# Fitting a minibinder to a mixed hydrophobic and charged surface

This site on a DUF7426 domain-containing protein from an unclassified Curtobacterium posed a problem of mixed chemistry. Greasy side chains, which favor burial, lay beside charged ones, which need water or a polar partner. A 65-residue binder with two helices had to accommodate both.

Target: MTFRDYYELADPLVLPIRGKGYEIPPATASAVVRYRKYQGLIERLQAGEEGVVITDADRITDDEYQRMFLGSALDEMRADGIHPGVIEHAATTAMGDAMAGREVAERMWNSIDPKASKPEPTPAPETDSTPSPSTDEATTTS

Starting binder: MSKEKRMQAELRKQFKEESKKFLDKNSDFFDSLKEDKEIKEIIKNLYLGVILRKVADKVEDKFDQ

Modelled complex:
Amino acid sequence: MTFRDYYELADPLVLPIRGKGYEIPPATASAVVRYRKYQGLIERLQAGEEGVVITDADRITDDEYQRMFLGSALDEMRADGIHPGVIEHAATTAMGDAMAGREVAERMWNSIDPKASKPEPTPAPETDSTPSPSTDEATTTS
Amino acid sequence: MSKEKRMQAELRKQFKEESKKFLDKNSDFFDSLKEDKEIKEIIKNLYLGVILRKVADKVEDKFDQ
């Protein structure tokens, strides 16, 4: 019985896109707090509460959302020409990691490619699945 | 009915529509989580938050015209 390596406990979120691992900086406490407030609005709407209003102070634009959860990785992805839909999925995965933890984030990341949940494949053999996210709306969901 | 009430009604309508589209489109994914009900509900609620954020922007822009 040994204590785990500190870096195992602080393992950063790394999202593989087109064969490159993007290291996602942790979301700030203010980003998490801002987003949790938004989740409270969801619960009120689902309960049928009238008068739920999204004020300007509550609004989170697509760009703000992506910066909140990707930080500097957003700029790196954009500079590398990563498709905006893939960037959005990466941001949502990072949000899941920040809000609910790594297992949740992994499940959310794999939501676009169910085959990515297979055991980690041997490098360069006949894997018919790739961790590069692609829009599965192109062919399989209508 | 007031502008605010019309906006709230449109928000609820679009949120329901977009939520259903998302859940239907990703039904295989959520079925894969059926053994982990707590995780399934956590993930579902997180995605509904993403949907509400996007719907709210569209509806507020529509009613600011």

Every structure and binding outcome here was computed, not measured. Each mutant was made from the best design so far, the current lead, and compared with it. Edited positions always belong to the binder.

## 1. Positions 8, 12 and 57

The edits were Q to Y at position 8, R to H at 12 and D to H at 57. Q8 had grazed target V52 and V53, R12 had touched target L45 and hydrogen-bonded to the E49 backbone, and D57 had paired with target R59.

Predicted binding stayed about level, so the starting design remained the lead. Y8 bonded to the target's E49 backbone and lay along E50 to V52, perhaps compensating for two histidines that made little contact.

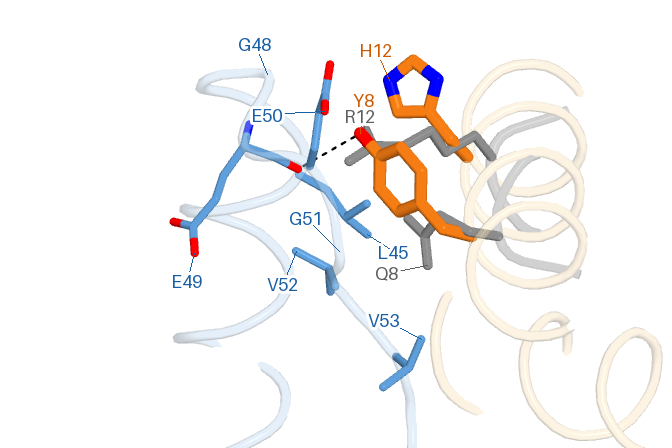
Q to Y at 8 and R to H at 12 near target L45 and G48 to V53, with old side chains gray, new ones orange and target residues blue. Only one of the repeated predictions is pictured each time, with dashes for its possible hydrogen bonds; a bond that most other predictions lack is treated as absent in the text.

## 2. Positions 25 and 57

K to R at position 25 came with D to N at 57. K25 had no lasting contact, while D57 sat between an attractive R59 and a repulsive D62 on the target.

The modelled interaction was essentially unchanged, and neither edit was kept. N57 hydrogen-bonded to target R59 and the I60 backbone, apparently a fair exchange for the salt bridge.

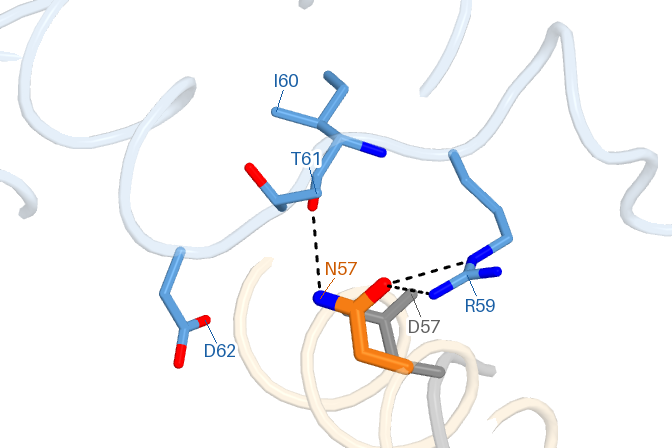
D to N at 57 beside target R59 to D62.

## 3. Positions 25 and 53

This mutant carried K to N at position 25, off the interface, and R to K at 53. R53 had rested against target Y38, I60 and Y65 and paired with D62 and E88.

It was predicted to bind better and became the current lead. K53 retained those hydrophobic neighbors and the D62 bridge, giving up E88, while binder L48 reached target I42. The slimmer lysine may have seated better, although the edits were not separated.

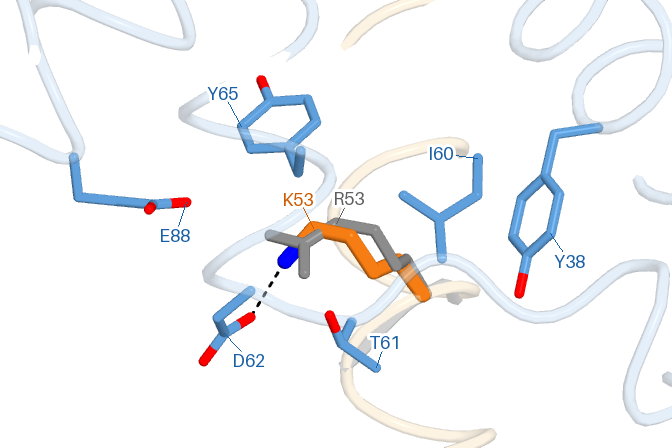
R to K at 53 among target Y38, I60, D62, Y65 and E88.

## 4. Positions 46 and 48

The edits were L to Q at position 46, which had leaned on target M95 and M99, and L to R at 48, which had touched target I42.

The modelled interaction got much weaker, and the lead stood. Q46 still met both methionines, and R48 added a hydrogen bond to target Q46. Burying polar groups against greasy surfaces probably cost more than that bond repaid.

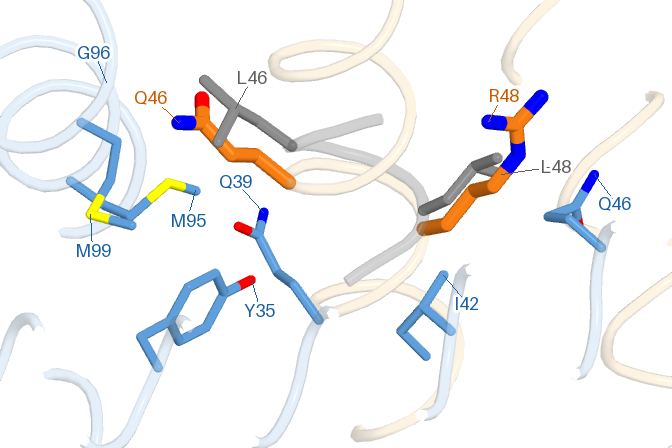
L to Q at 46 and L to R at 48 near target I42, Q46, M95 and M99.

## 5. Positions 11 and 52

L to F at position 11 accompanied L to A at 52. L11 had touched target I54, and L52 had covered target Y38, I42, L45 and I54.

By the model, binding was about as likely as before, and the lead was retained. A52 reached only target I42, but F11 moved onto L45, possibly replacing some lost packing.

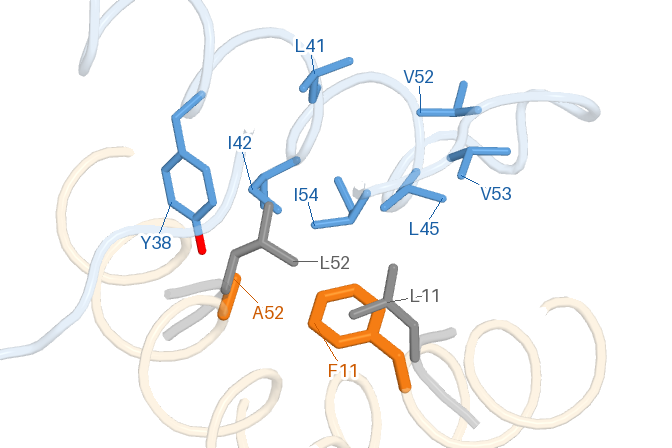
L to F at 11 and L to A at 52 near target Y38, I42, L45 and I54.

## 6. Positions 15, 45 and 52

The edits were F to Y at position 15, N to H at 45 and L to M at 52. F15 and L52 had shared target I42 and L45, whereas N45 only skimmed the surface.

The mutant was predicted to bind worse and was dropped. The binder shifted, putting Y15 on target Q46 and M52 on target I42 and E43. Reduced hydrophobic coverage was a plausible cause.

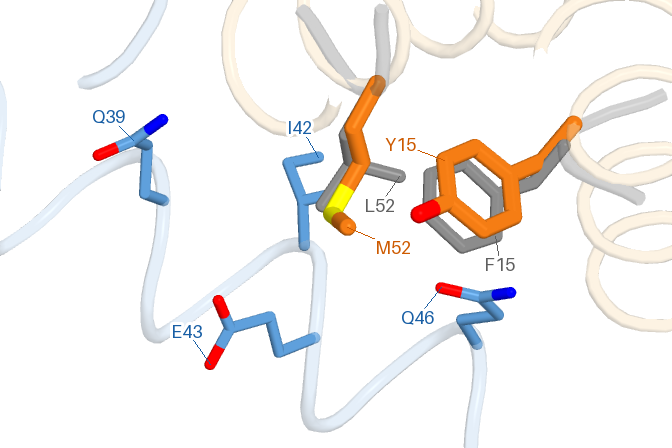
F to Y at 15 and L to M at 52 near target I42, E43 and Q46, with the old binder overlaid on the new pose.

## 7. Positions 12 and 29

R to S at position 12 was paired with F to Q at 29. R12 had bonded to the target's E49 backbone, and F29 had lain against target R107 and S111.

Binding became less likely, by the model, so the lead stayed. S12 lost its bond, and Q29 touched target S111 and I112 but not R107. An amide may have been a poor substitute for the broad ring.

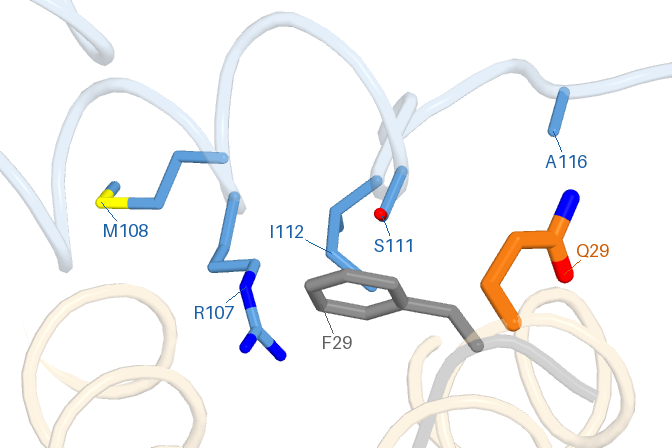
F to Q at 29 near target R107, S111 and I112.

## 8. Positions 11 and 29

Here the edits were L to I at position 11, a contact of target I54, and F to R at 29, the partner of target R107 and S111.

The modelled interaction weakened, and both were discarded. I11 held its contact as the binder shifted. R29 gained a salt bridge to target D113 and a bond to the S111 backbone, yet left R107, which again suggested that the ring mattered.

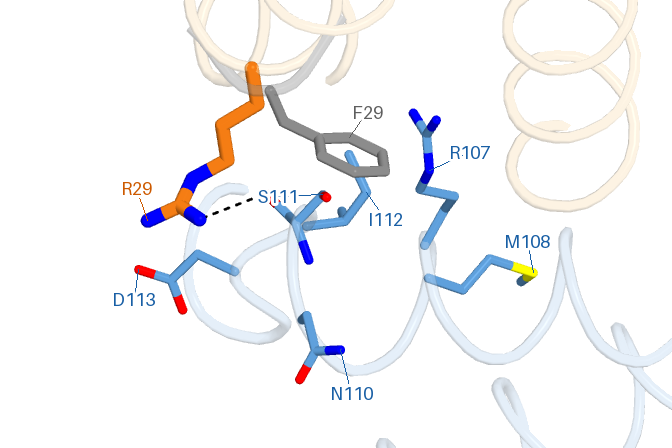
F to R at 29 near target R107 and N110 to D113.

## 9. Positions 46 and 56

L to F at position 46 came with A to W at 56. L46 had met target M95 and M99, and A56 had brushed target Y38 and I54.

Predicted binding was worse, leaving the lead in place. F46 spread to target G96, A100 and M108, and W56 lay along the target's I54 to R59 stretch. Binder V50 lost its backbone bond to target Y35, so the extra bulk may have disturbed the fit.

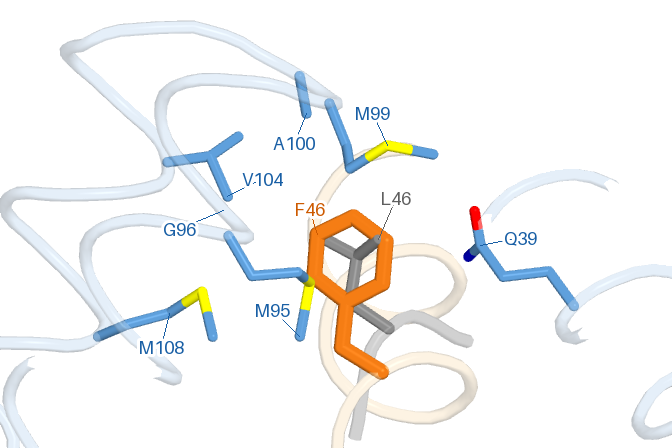
L to F at 46 among target Q39, M95, M99, A100 and M108.

## 10. Positions 12 and 60

The edits were R to S at position 12, the partner of the target's E49 backbone, and E to L at 60, which had touched target R59 close to the like-charged D56.

The model showed no clear difference, and neither was adopted. L60 settled on target I54, T55 and R59, perhaps balancing the bond lost at 12. Tolerance of S12 here pointed toward position 29 as the trouble in mutant 7.

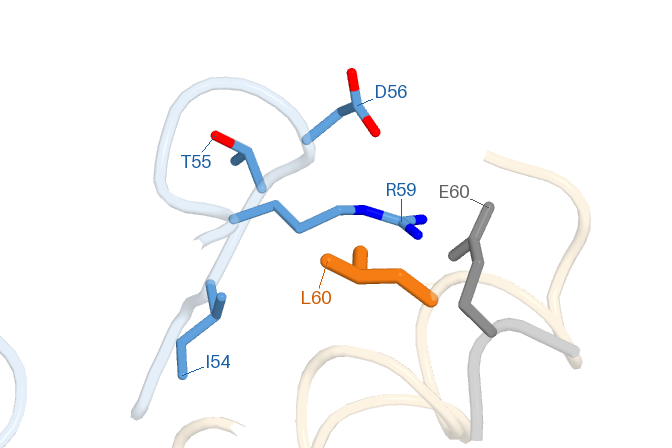
E to L at 60 beside target I54, T55, D56 and R59.

## 11. Positions 11 and 48

This mutant combined L to F at position 11 and L to Q at 48, contacts of target I54 and I42 respectively.

It was predicted to bind about equally well, and the lead stood. Both new residues kept those partners. Position 48 thus seemed to accept neutral polarity, leaving its arginine or the glutamine at 46 as the suspects in mutant 4.

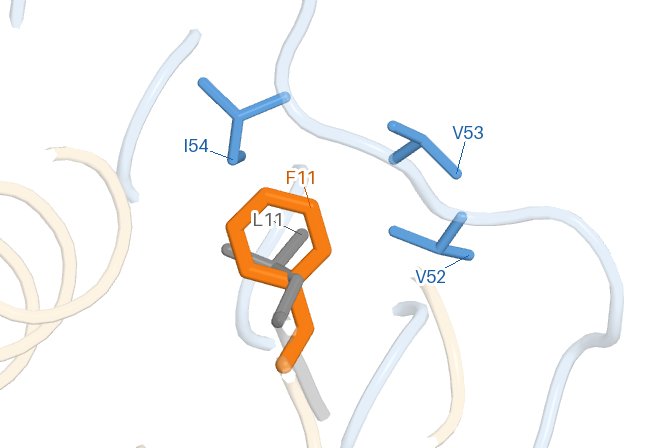
L to F at 11 near target V52, V53 and I54.

## 12. Positions 8, 29 and 52

The edits were Q to A at position 8, F to I at 29 and L to Y at 52. On the target, these had touched G51 and V53, R107 and S111, and the patch around I42, respectively.

The modelled interaction got weaker, and the mutant was set aside. Y52 preserved its neighbors, but A8 lost contact and I29 left target R107. Hydrophobicity alone may not have sufficed at 29.

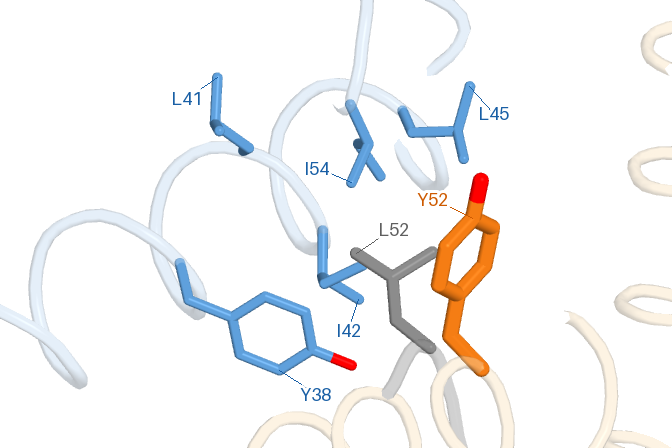
L to Y at 52 among target Y38, L41, I42, L45 and I54.

## 13. Positions 4, 57 and 60

E to Q at position 4 joined D to E at 57 and E to L at 60. E4 had no stable partner. D57 and E60 had both contacted target R59, each near a target aspartate.

The mutant was predicted to bind far better and became the current lead. E57 kept the R59 salt bridge and reached target Y38 with a hydrogen bond, L60 covered target I54, and Q4 made only glancing contact. The binder shifted, bringing its M7 and Q8 onto target L45. Since L60 had brought no net gain in mutant 10, glutamate's longer reach or the combination probably mattered.

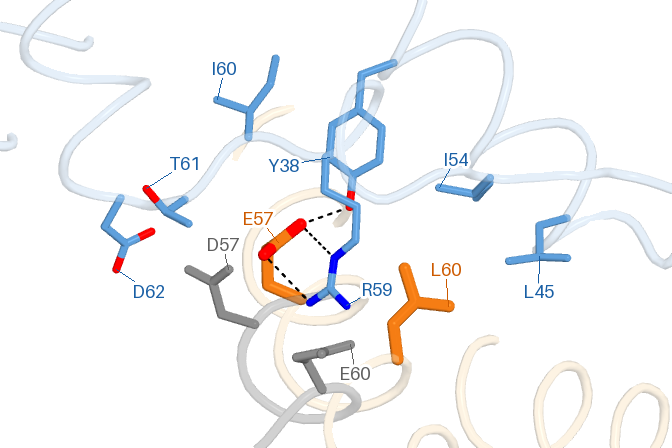
D to E at 57 and E to L at 60 near target Y38, I54, R59 and D62.

## 14. Positions 36 and 60

The edits were D to S at position 36, which had paired with target R107, and L to F at 60, which had rested on target I54 and R59.

Binding was much less likely, by the model, and the lead held. S36 touched nothing consistently, while F60 added target T55 and D56. The missing salt bridge was a likely cost, though the larger ring could have contributed.

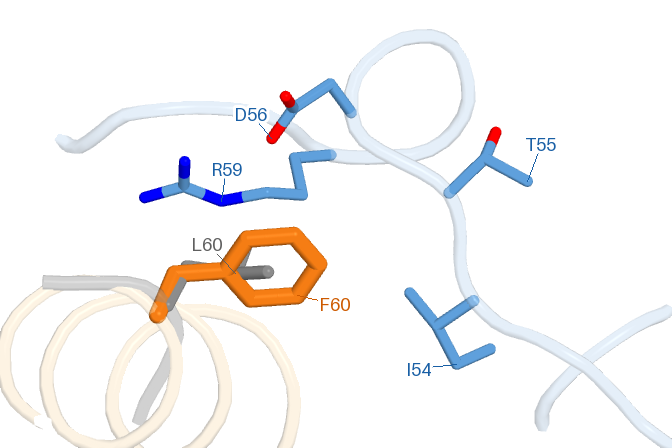
L to F at 60 beside target I54, T55, D56 and R59, with the old binder overlaid on the new pose.

## 15. Positions 7, 57 and 64

The mutant carried M to N at position 7, E to W at 57 and D to R at 64. M7 had touched target L45, both acids had paired with target R59, and E57 had also bonded to target Y38.

The modelled interaction weakened greatly, so none was kept. The binder shifted, N7 and R64 lost contact, and W57 merely lay against target R59 and T61. Removing two of that arginine's acidic partners probably hurt.

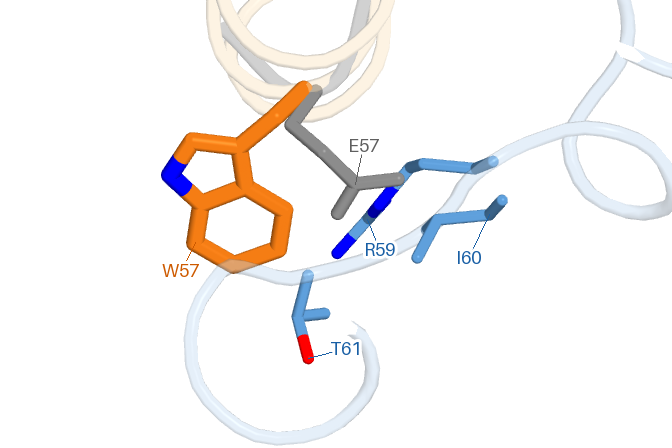
E to W at 57 near target R59, I60 and T61, with the old binder overlaid on the new pose.

## 16. Positions 52 and 60

L to M at position 52 came with L to A at 60. L52 had contacted target I42, E43 and Q46, and L60 target I54 and R59.

Predicted binding was far worse, and the lead stayed. M52 retained only target I42, and A60 hardly reached R59. Thinner packing at both places was the likely reason.

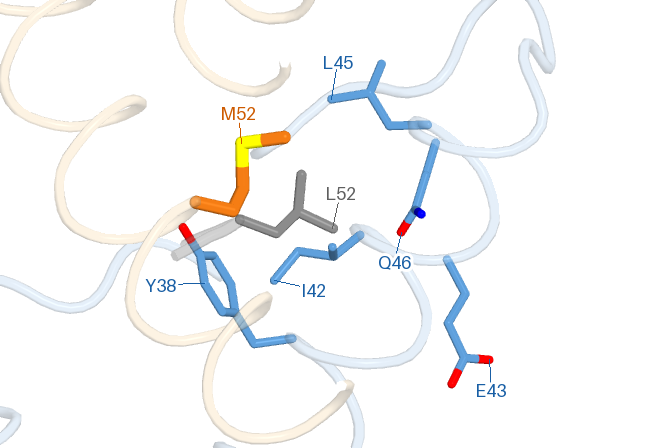
L to M at 52 near target Y38, I42, E43, L45 and Q46.

## 17. Positions 43, 46 and 60

The edits were I to S at position 43, L to W at 46 and L to S at 60. On the target, these had covered R107 and M108, M95 and M108, and I54 and R59, respectively.

This mutant was predicted to bind much worse and was dropped. It adopted a different pose, with W46 bonding to target Y65 and T92 and the serines largely disengaged. Losing two hydrophobic contacts while enlarging a third probably undid the original fit.

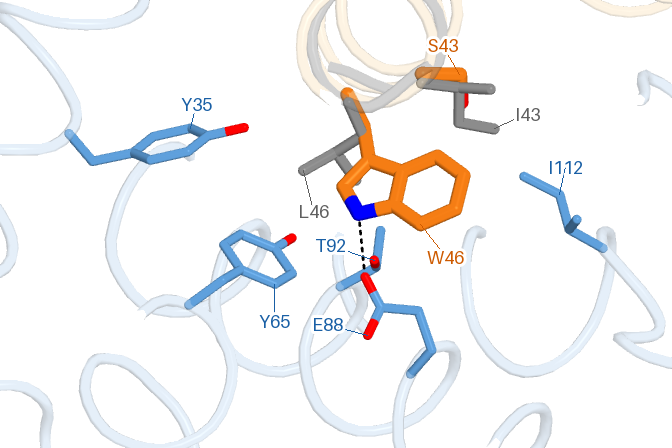
L to W at 46 and I to S at 43 near target Y65, E88, T92 and I112, with the old binder overlaid on the new pose.

## The resulting design

Mutant 13 was the best overall, confidently modelled and predicted to bind far better than the start. It carried Q4, N25, K53, E57 and L60.

Final binder: MSKQKRMQAELRKQFKEESKKFLDNNSDFFDSLKEDKEIKEIIKNLYLGVILKKVAEKVLDKFDQ

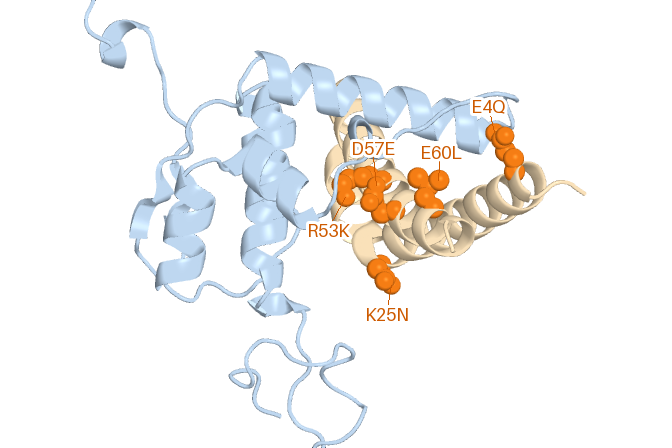
The final complex, with the target pale blue, the binder pale orange and side chains changed from the start as orange spheres.

## What this target wants

The predictions favored a hydrophobic center, with binder I43, L46 and Y47 around target M108, and F29 beside target S111. Every mutant replacing F29 or L46 fared worse in the model, although always alongside other edits. In the final pose, the preferred designs also kept leucines at binder 52 and 60, against target I42 and I54.

Around that center, the model favored complementary charges: binder D36 for target R107, K53 and K54 for the target's D62 and E88 patch, and E57, D61 and D64 for target R59. Binder position 11 looked more forgiving before the pose shifted.

The predictions argued against stripping those acids, putting polar or bulky residues at 46, or shrinking the leucine at 60. Extra contacts from a large side chain were no guarantee of better predicted binding.